# Minibinder design against an Alistipes PfkB family carbohydrate kinase

This site on a PfkB family carbohydrate kinase from Alistipes poses a mixed chemical problem. A binder must cover a helical surface of small and aromatic side chains, satisfy the backbone of an adjoining strand, and accommodate scattered charges. All structures here are computed, and each effect reflects a model's rating of the interface rather than a measurement.

Target sequence, possibly one domain of the protein: TDVVCFGSLAQRSAASHATVVRFLDGVIRRERRTLRVFDVNLRQDFFSREVLEESMARCNILKISDEEAPRVAGCLTGCPDADAGGLCRELLDRRENLEMVILTEGAEGSRVFTRNRISAYVIPRGNRVRPVDTVGAGDSFTAAFCAMLAAGHDIWPAQAFASKVAAFVCSCAGATPEYPAAAKTEFLEAL

Starting binder, 63 residues: SKEDDAELIDDMLEIVKELYREIVEELAESGESPTSGDIFLQIMRILKSIGILSERSKKVIRI

Here is the predicted structure of the unmutated complex.
């Protein structure tokens, strides 16, 4: 297995949490180079400090959105007002297993924190997509980013590609387009 | 270089857009929303089909 992506929603019960942990421990034993991506994805309040800590201990890539950062910080430190970038740096510093933390910042772009540097991709204001439906934007970002890394590309091109894929998917989500959708094409060409 | 990366990114993006539109059209014809399936896996399938992920050497699991 080359990429495993997991989140907190699949771990909302003690039994499912134990199952995910056991699976990840098996992956780690078999192939340490597998990209293990914990995408926090806090759509519900059914997670615990234990789930976050055990998941973060078993991933090498952590993804948090700026909207999720206060809840993650509150859960882990009791201080939900912490700066999102500061939270990402602290998590990376405290956990030897983490190679990077991805902070997505919506229409503004993303920052990727590693031990050596911070890579920032800023979406130009003229290329920012009007939200049509944001469902799946995070999933498509994660898929595109991880695919680029698994293919051997550097962080910045992975960020840029993932941002463009997510923007395109967001512009199409919740719609049943007739071909061709000129307005949608115009949005996408601006990227 | 960033310039070389940007060109590659734009080329790959155009192919992804075309294939994703085909998926959306097929789902609409069956009465399904593009978000009714696992979008992560749909994007991974597209990226594999255009050569970013080799089927023989890259295995992806979503939990």
């Amino acid at each position: 297995t080359d990429v495993v992506c997991f989140g907190s929603l699949a771990q909302r019960s003690a039994a499912s949490h134990a199952t995910v942990v056991r699976f990840l421990d098996g992956v780690i034993r078999r192939e340490r180079r597998t990209l293990r991506v914990f995408d926090v994805n806090l759509r519900q309040d059914f997670f615990s400090r234990e789930v976050l800590e055990e998941s973060m201990a078993r991933c090498n890539i952590l993804k948090i959105s700026d909207e999720e950062a206060p809840r993650v910080a509150g859960c882990l430190t009791g201080c939900p007002d912490a700066d999102a970038g500061g939270l990402c740096r602290e998590l990376l510093d405290r956990r030897e297993n983490l190679e990077m933390v991805i902070l997505t910042e919506g229409a503004e772009g993303s920052r990727v924190f590693t031990r050596n540097r911070i890579s920032a991709y800023v979406i130009p204001r003229g290329n920012r997509v009007r939200p049509v439906d944001t469902v799946g934007a995070g999933d498509s970002f994660t898929a595109a980013f991880c695919a680029m890394l698994a293919a051997g590309h550097d962080i910045w091109p992975a960020q840029a590609f993932a941002s463009k894929v997510a923007a395109f998917v967001c512009s199409c989500a919740g719609a049943t387009p007739e071909y061709p959708a000129a307005a949608k094409t115009e949005f996408l060409e601006a990227l | 270089s960033k310039e070389d990366d940007a060109e590659l990114i734009d080329d790959m993006l155009e192919i992804v857009k075309e294939l994703y539109r085909e998926i959306v059209e097929e789902l609409a014809e069956s009465g399904e929303s593009p978000t009714s399936g696992d979008i992560f896996l749909q994007i991974m399938r597209i990226l594999k089909s255009i050569g970013i992920l080799s089927e023989r050497s890259k295995k992806v699991i979503r939990i």

The starting binder, which is the first lead, lays two helices on the target and pairs its C-terminal strand with target V3 and C5. Every replacement is in the binder, and each mutant is built on the current lead.

1. D5->E + M44->V. In the first helix D5 rests on target P157, and in the second M44 lies against target A143 and A147. Scoring suggests essentially unchanged binding, so the starting design stays. E5 keeps its contact, while V44 only grazes A143, suggesting that methionine's full reach is dispensable here.

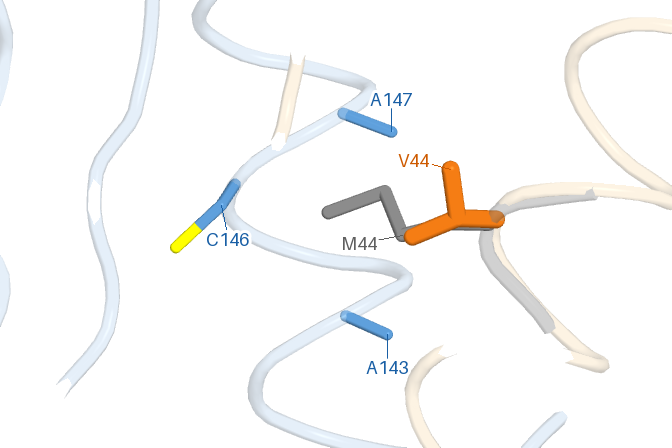
M44->V beside target A143, C146 and A147, with the old side chain gray, the new one orange and target residues blue. The close-ups each come from a single predicted structure, whose polar contacts are dashed; the text follows the consensus of the predictions, so the two can differ.

2. P34->I + F40->R + K58->N. Loop residue P34 brushes target C172 and A175, F40 sits on target C5, T142 and A143, and K58 meets target D2. This mutant is predicted to bind more weakly and is dropped. The model finds no reliable placement for it. Putting a charge on the largely nonpolar patch under F40 is a plausible cause.

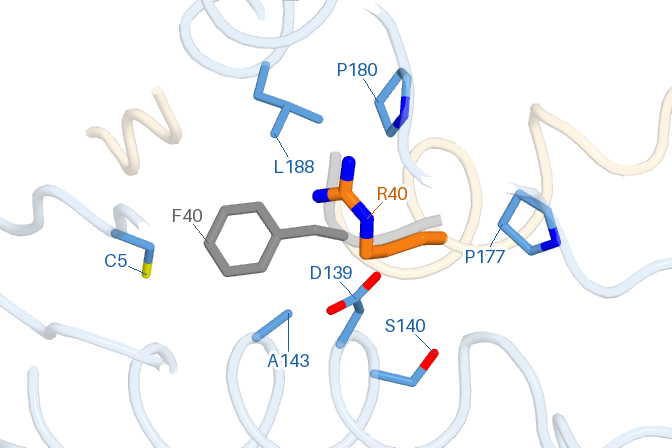
F40->R with target residues including C5, D139, S140 and A143.

3. Y20->F + I39->V. Y20 covers target F168, V169 and C172, and I39 contacts target G136 and S140. With these included, the binder is expected to track the current lead closely, and the lead stands. Both new residues keep the same partners, so the hydroxyl and the extra methyl group appear to add little.

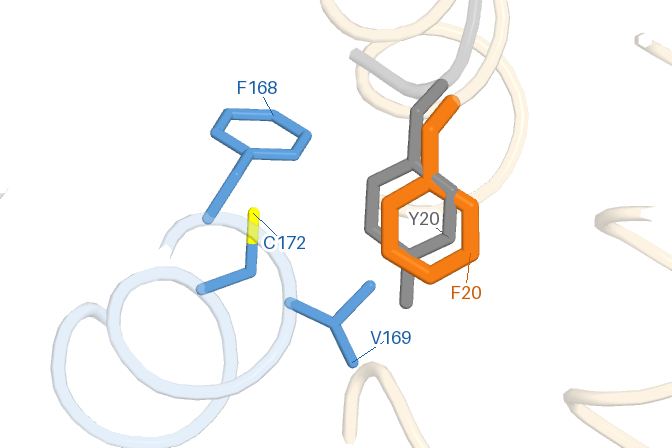
Y20->F with target F168, V169 and C172.

4. I39->L + F40->Y + K58->R. The original residues touch target G136 and S140, the C5/T142/A143 patch, and D2, respectively. The computed verdict is severe impairment, and the mutant is discarded. No dependable pose emerges. A hydroxyl at 40 or altered branching at 39 may fit badly against such small target residues.

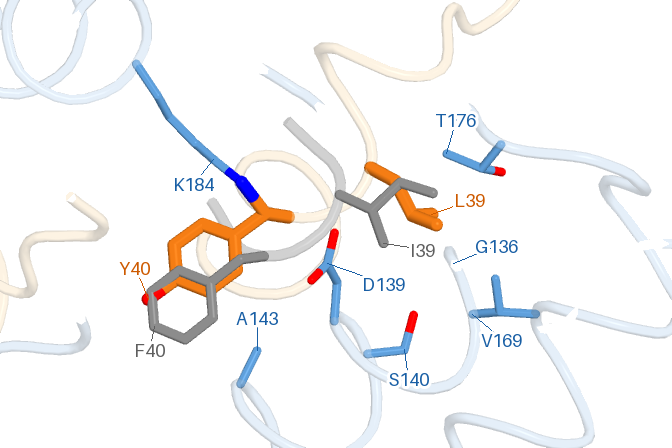
F40->Y + I39->L with target residues including G136, D139, S140 and A143.

5. D5->E + K58->V. D5 contacts target P157, and K58 lies against target D2. The pair favors predicted binding and becomes the current lead. Both residues keep their partners, so the contacts do not explain the gain. D5->E also appears in the neutral first mutant, which hints at V58 without isolating it.

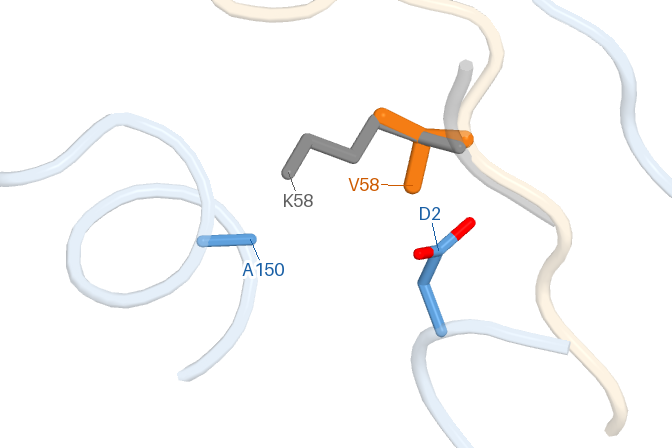
K58->V with target D2 and A150.

6. E18->V + A28->R + I52->V. E18 and A28, in the first helix, have no stable target contact, and I52 skims target A147 and A151. Scoring suggests better binding, and all three are carried forward. The binder shifts position, yet V18 and R28 find no lasting partner and V52 still only skims. The source of the gain is unclear.

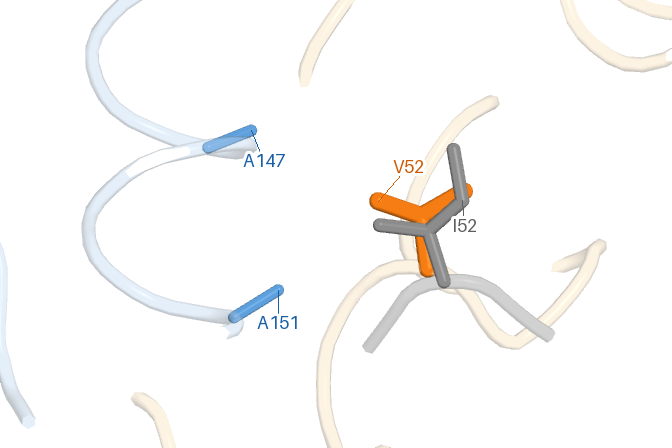
I52->V with target A147 and A151.

7. F40->M + I61->M. F40 covers target C5, T142 and A143, while I61 pairs with the backbone of target V3 and C5 and touches V4 and F23. Modelled binding is far weaker than that of the current lead, which is retained. M61 preserves its contacts, but M40 scarcely reaches A143, the pose moves, and binder I39 leaves target S140. A flexible chain probably cannot substitute for the broad ring.

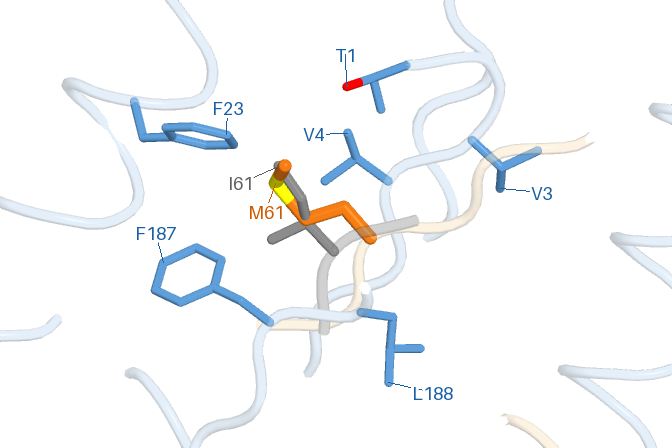
I61->M with target residues including V3, V4 and F23.

8. F40->A + M44->L. These neighbors on the second helix together cover target C5, T142, A143 and A147. The resulting binder is expected to fall far short of the current lead and is set aside. It has no trustworthy pose. Since an earlier mutant tolerates valine at 44, the missing ring is the likelier cause.

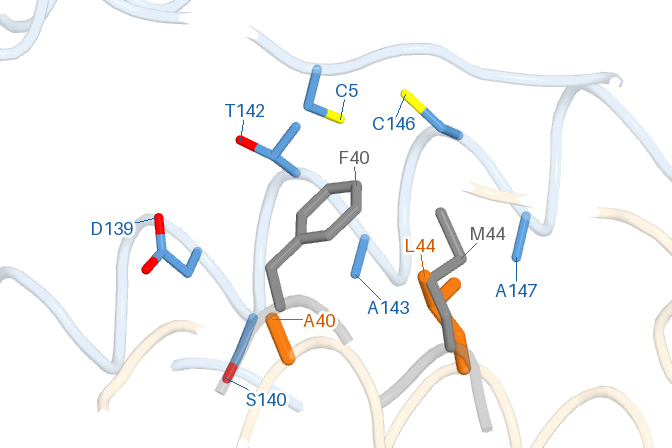
F40->A + M44->L with target residues including C5, T142, A143 and A147.

9. E22->Q + E25->A + I61->V. Neither glutamate holds a steady target contact in the current lead, and I61 pairs with the target strand while touching V4 and F23. The predicted verdict is improvement, making this the current lead. V61 keeps the backbone hydrogen bonds and F23 but gives up V4, and Q22 and A25 stay unengaged. Reduced negative charge or valine's strand preference might help, though the contacts show no clear reason.

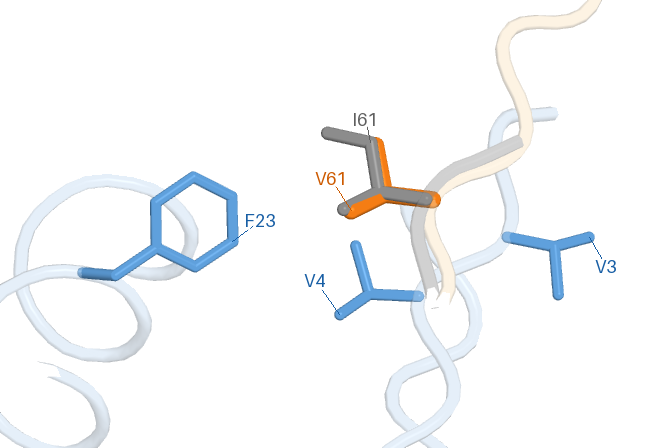
I61->V with target V3, V4 and F23.

10. L13->F + S36->G + R62->Y. L13 lies on target K164 and V165, S36 has no regular partner, and R62 touches target C5 and forms a salt bridge with D139. The set has a neutral influence on computed binding and is not adopted. F13 also reaches target F161 and F168, G36 grazes D139, and Y62 keeps C5 while hydrogen bonding to D139. The wider coverage brings no net benefit.

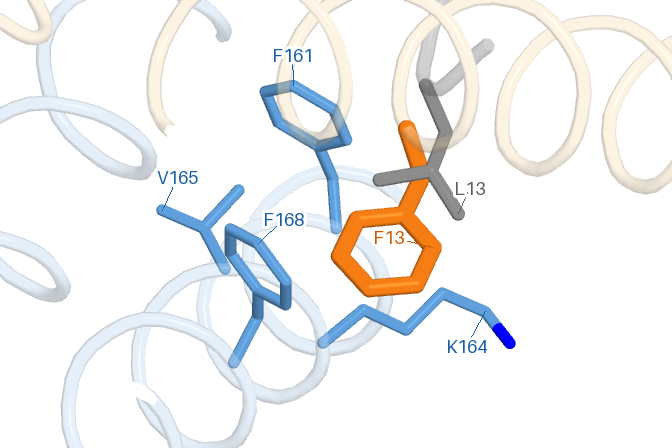
L13->F with target F161, K164, V165 and F168.

11. L8->F + M12->F. In the first helix, L8 just reaches target H153, and M12 rests on target M148 and F161. Scoring suggests much poorer binding, so the lead is unchanged. F8 now contacts M148 and H153, while F12 keeps F161 but loses M148. Rigid rings a turn apart may fit less well than the adaptable side chains they replace.

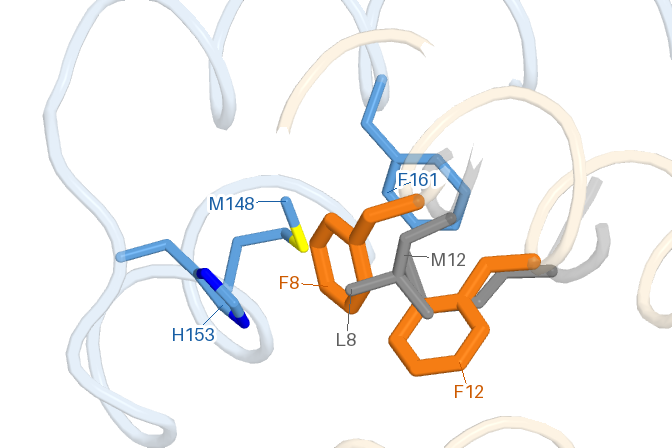
M12->F + L8->F with target M148, H153 and F161.

12. P34->F + I63->V. P34 now touches target T176, and the terminal I63 contacts target V4, F6 and F23 and pairs with the C5 backbone. Predicted binding is weaker than that of the current lead, and the mutant is rejected. The pose shifts, F34 moves to target A175, V63 loses V4, and the second helix loses contact with target V165 and A147. Removing the proline may loosen the loop, or the shorter terminus may anchor less well.

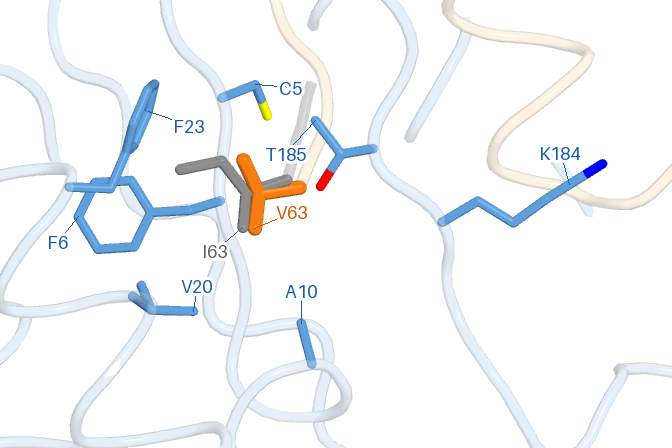
I63->V with target residues including C5, F6, V20 and F23.

13. I15->A + K48->Y. These residues, one in each helix, make no persistent target contact. With both replaced, the binder is expected to outbind the current lead, and it takes over. Neither new residue engages the target. Elsewhere, binder V16 and V60 gain target F161 and V3, while I43 and V61 lose target V165 and F23. The benefit is presumably indirect, perhaps through helix packing.

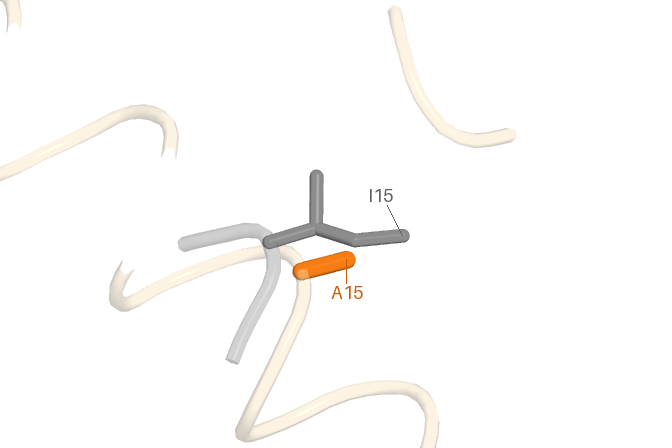
I15->A, with no target residue close enough to be drawn.

14. L53->V + R62->Y. Loop residue L53 rests on target A147, and R62 contacts target C5 and bridges to D139. The modelled verdict is no real change, and the lead remains. V53 keeps A147, and Y62 keeps C5 without bonding to D139, so the salt bridge appears optional. Binder I63 also loses target V4, making that contact alone a poor explanation for mutant 12.

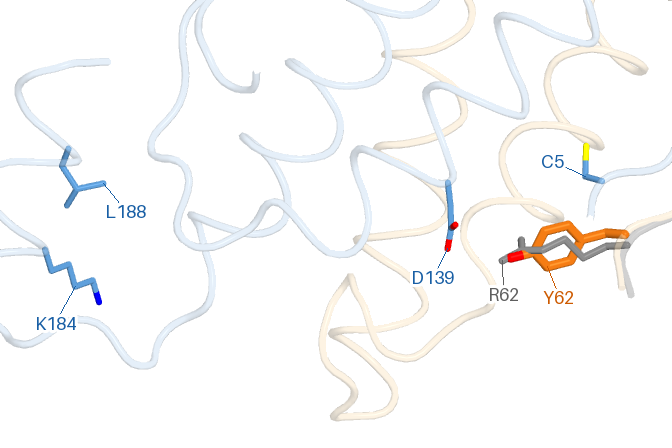
R62->Y with target C5, D139, K184 and L188.

15. R21->H + S33->D. R21 lies against target F168, and loop residue S33 has no steady partner. The pair disfavors predicted binding and is not kept. H21 still touches F168 and D33 remains unengaged, but binder V16 and Y20 lose target V165 and V169, and binder R28 loses a hydrogen bond to the target C172 backbone. The first helix seems less well seated, and added negative charge may contribute as binder D38 nears target D139.

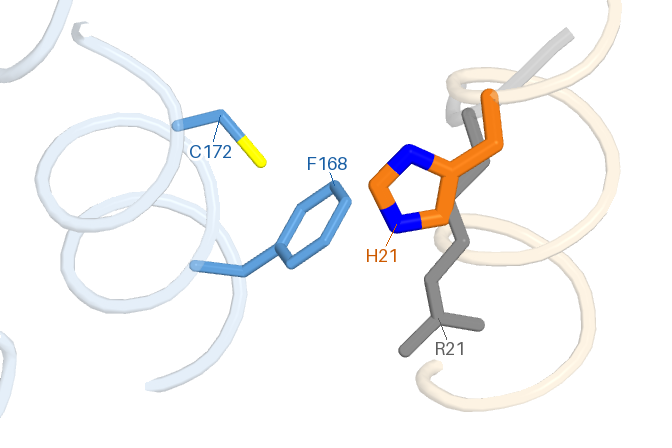
R21->H with target F168 and C172.

16. D10->E + L13->F + V60->I. D10 forms a salt bridge with target K164, L13 touches target K164 and V165, and V60 meets target V3. Scoring suggests about the same binding, and none is carried forward. E10 keeps the bridge, F13 again adds target F161 and F168, and I60 adds target A147 as binder M44 loses it. These positions seem to have room for extra bulk without rewarding it.

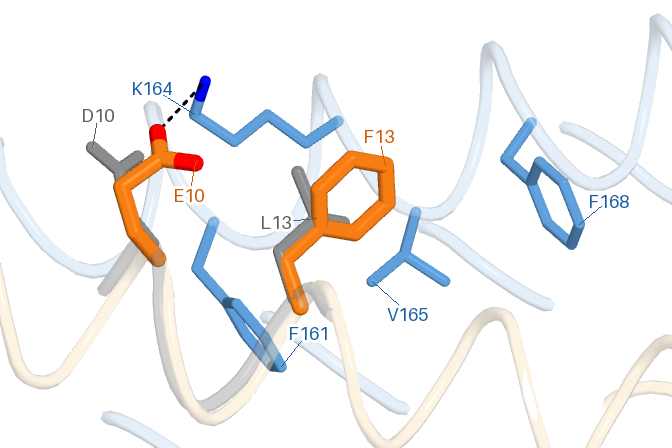
L13->F + D10->E with target F161, K164, V165 and F168.

17. T35->M + L53->D. T35 lightly touches target D133 and A173, and L53 sits on target A147. This mutant is predicted to bind far more weakly and is abandoned. M35 settles on D133, D53 moves to target A151, and binder V16 loses target F161 and V165. Since valine is accepted at 53, a carboxylate on this alanine-rich surface is the likelier culprit.

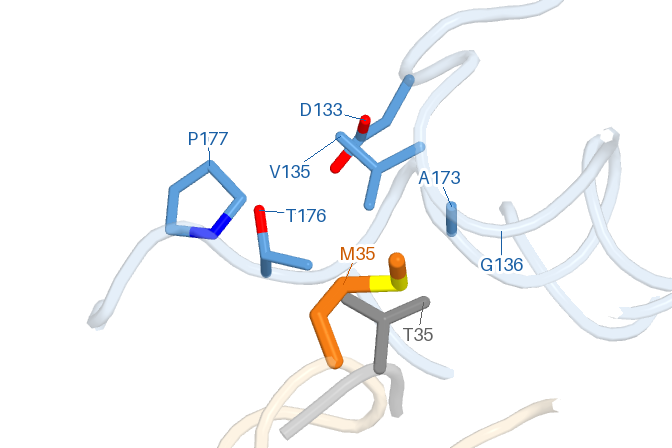
T35->M with target residues including D133, V135, G136 and A173.

18. I39->L + R62->Q + I63->R. I39 contacts target G136, S140 and V169, R62 meets target C5 and D139, and I63 pairs with target C5 beside V4, F6 and F23. This binder is expected to underperform the current lead by a wide margin and is dropped. The pose shifts and L39 keeps only G136, while Q62 and R63 leave the target strand and merely brush residues such as A10. A charge in place of the hydrophobic terminus probably unseats the strand, although L39 is also suspect, as in mutant 4.

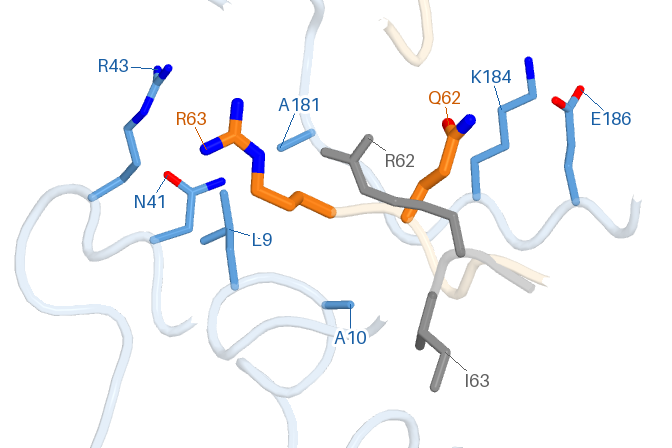
I63->R + R62->Q with target residues including L9, A10, N41 and K184, the old binder overlaid on the new pose.

The best design is mutant 13, which accumulates D5->E + I15->A + E18->V + E22->Q + E25->A + A28->R + K48->Y + I52->V + K58->V + I61->V. Its interface is modelled with confidence, and its predicted binding is far better than that of the starting design.

Final binder: SKEDEAELIDDMLEAVKVLYRQIVAELRESGESPTSGDIFLQIMRILYSIGVLSERSVKVVRI

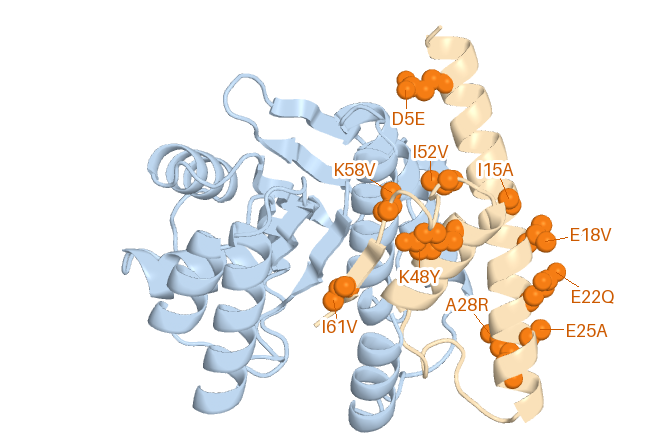
The final complex, with the target pale blue, the binder pale orange and side chains that differ from the start shown as orange spheres.

## What this target wants from a binder

The predictions favor keeping the hydrophobic contact surface largely intact. On the second helix, that means phenylalanine at 40 over target C5, T142 and A143, and isoleucine or valine at 39 against target G136 and S140. Every mutant that replaces F40 or carries L39 fares worse, though always alongside other replacements. Binder I43, M44 and L47 extend this nonpolar face, and position 53 suits leucine or valine on target A147.

On the first helix, the predictions favor M12 on target M148 and F161, leucine or phenylalanine at 13, an aromatic ring at 20 and R21 by target F168. An acid at 10 pairs with target K164, and R28 hydrogen bonds to the target C172 backbone. The binder's last strand should keep its backbone pairing with target V3 and C5, with nonpolar residues at 60 and 61, arginine or tyrosine at 62, and isoleucine at 63.

The predictions argue against charges at 40, 53 and 63, and against paired phenylalanines at 8 and 12. The gains come from grouped replacements, mostly at the edge of the interface or away from it, which makes those regions the most promising for further variation.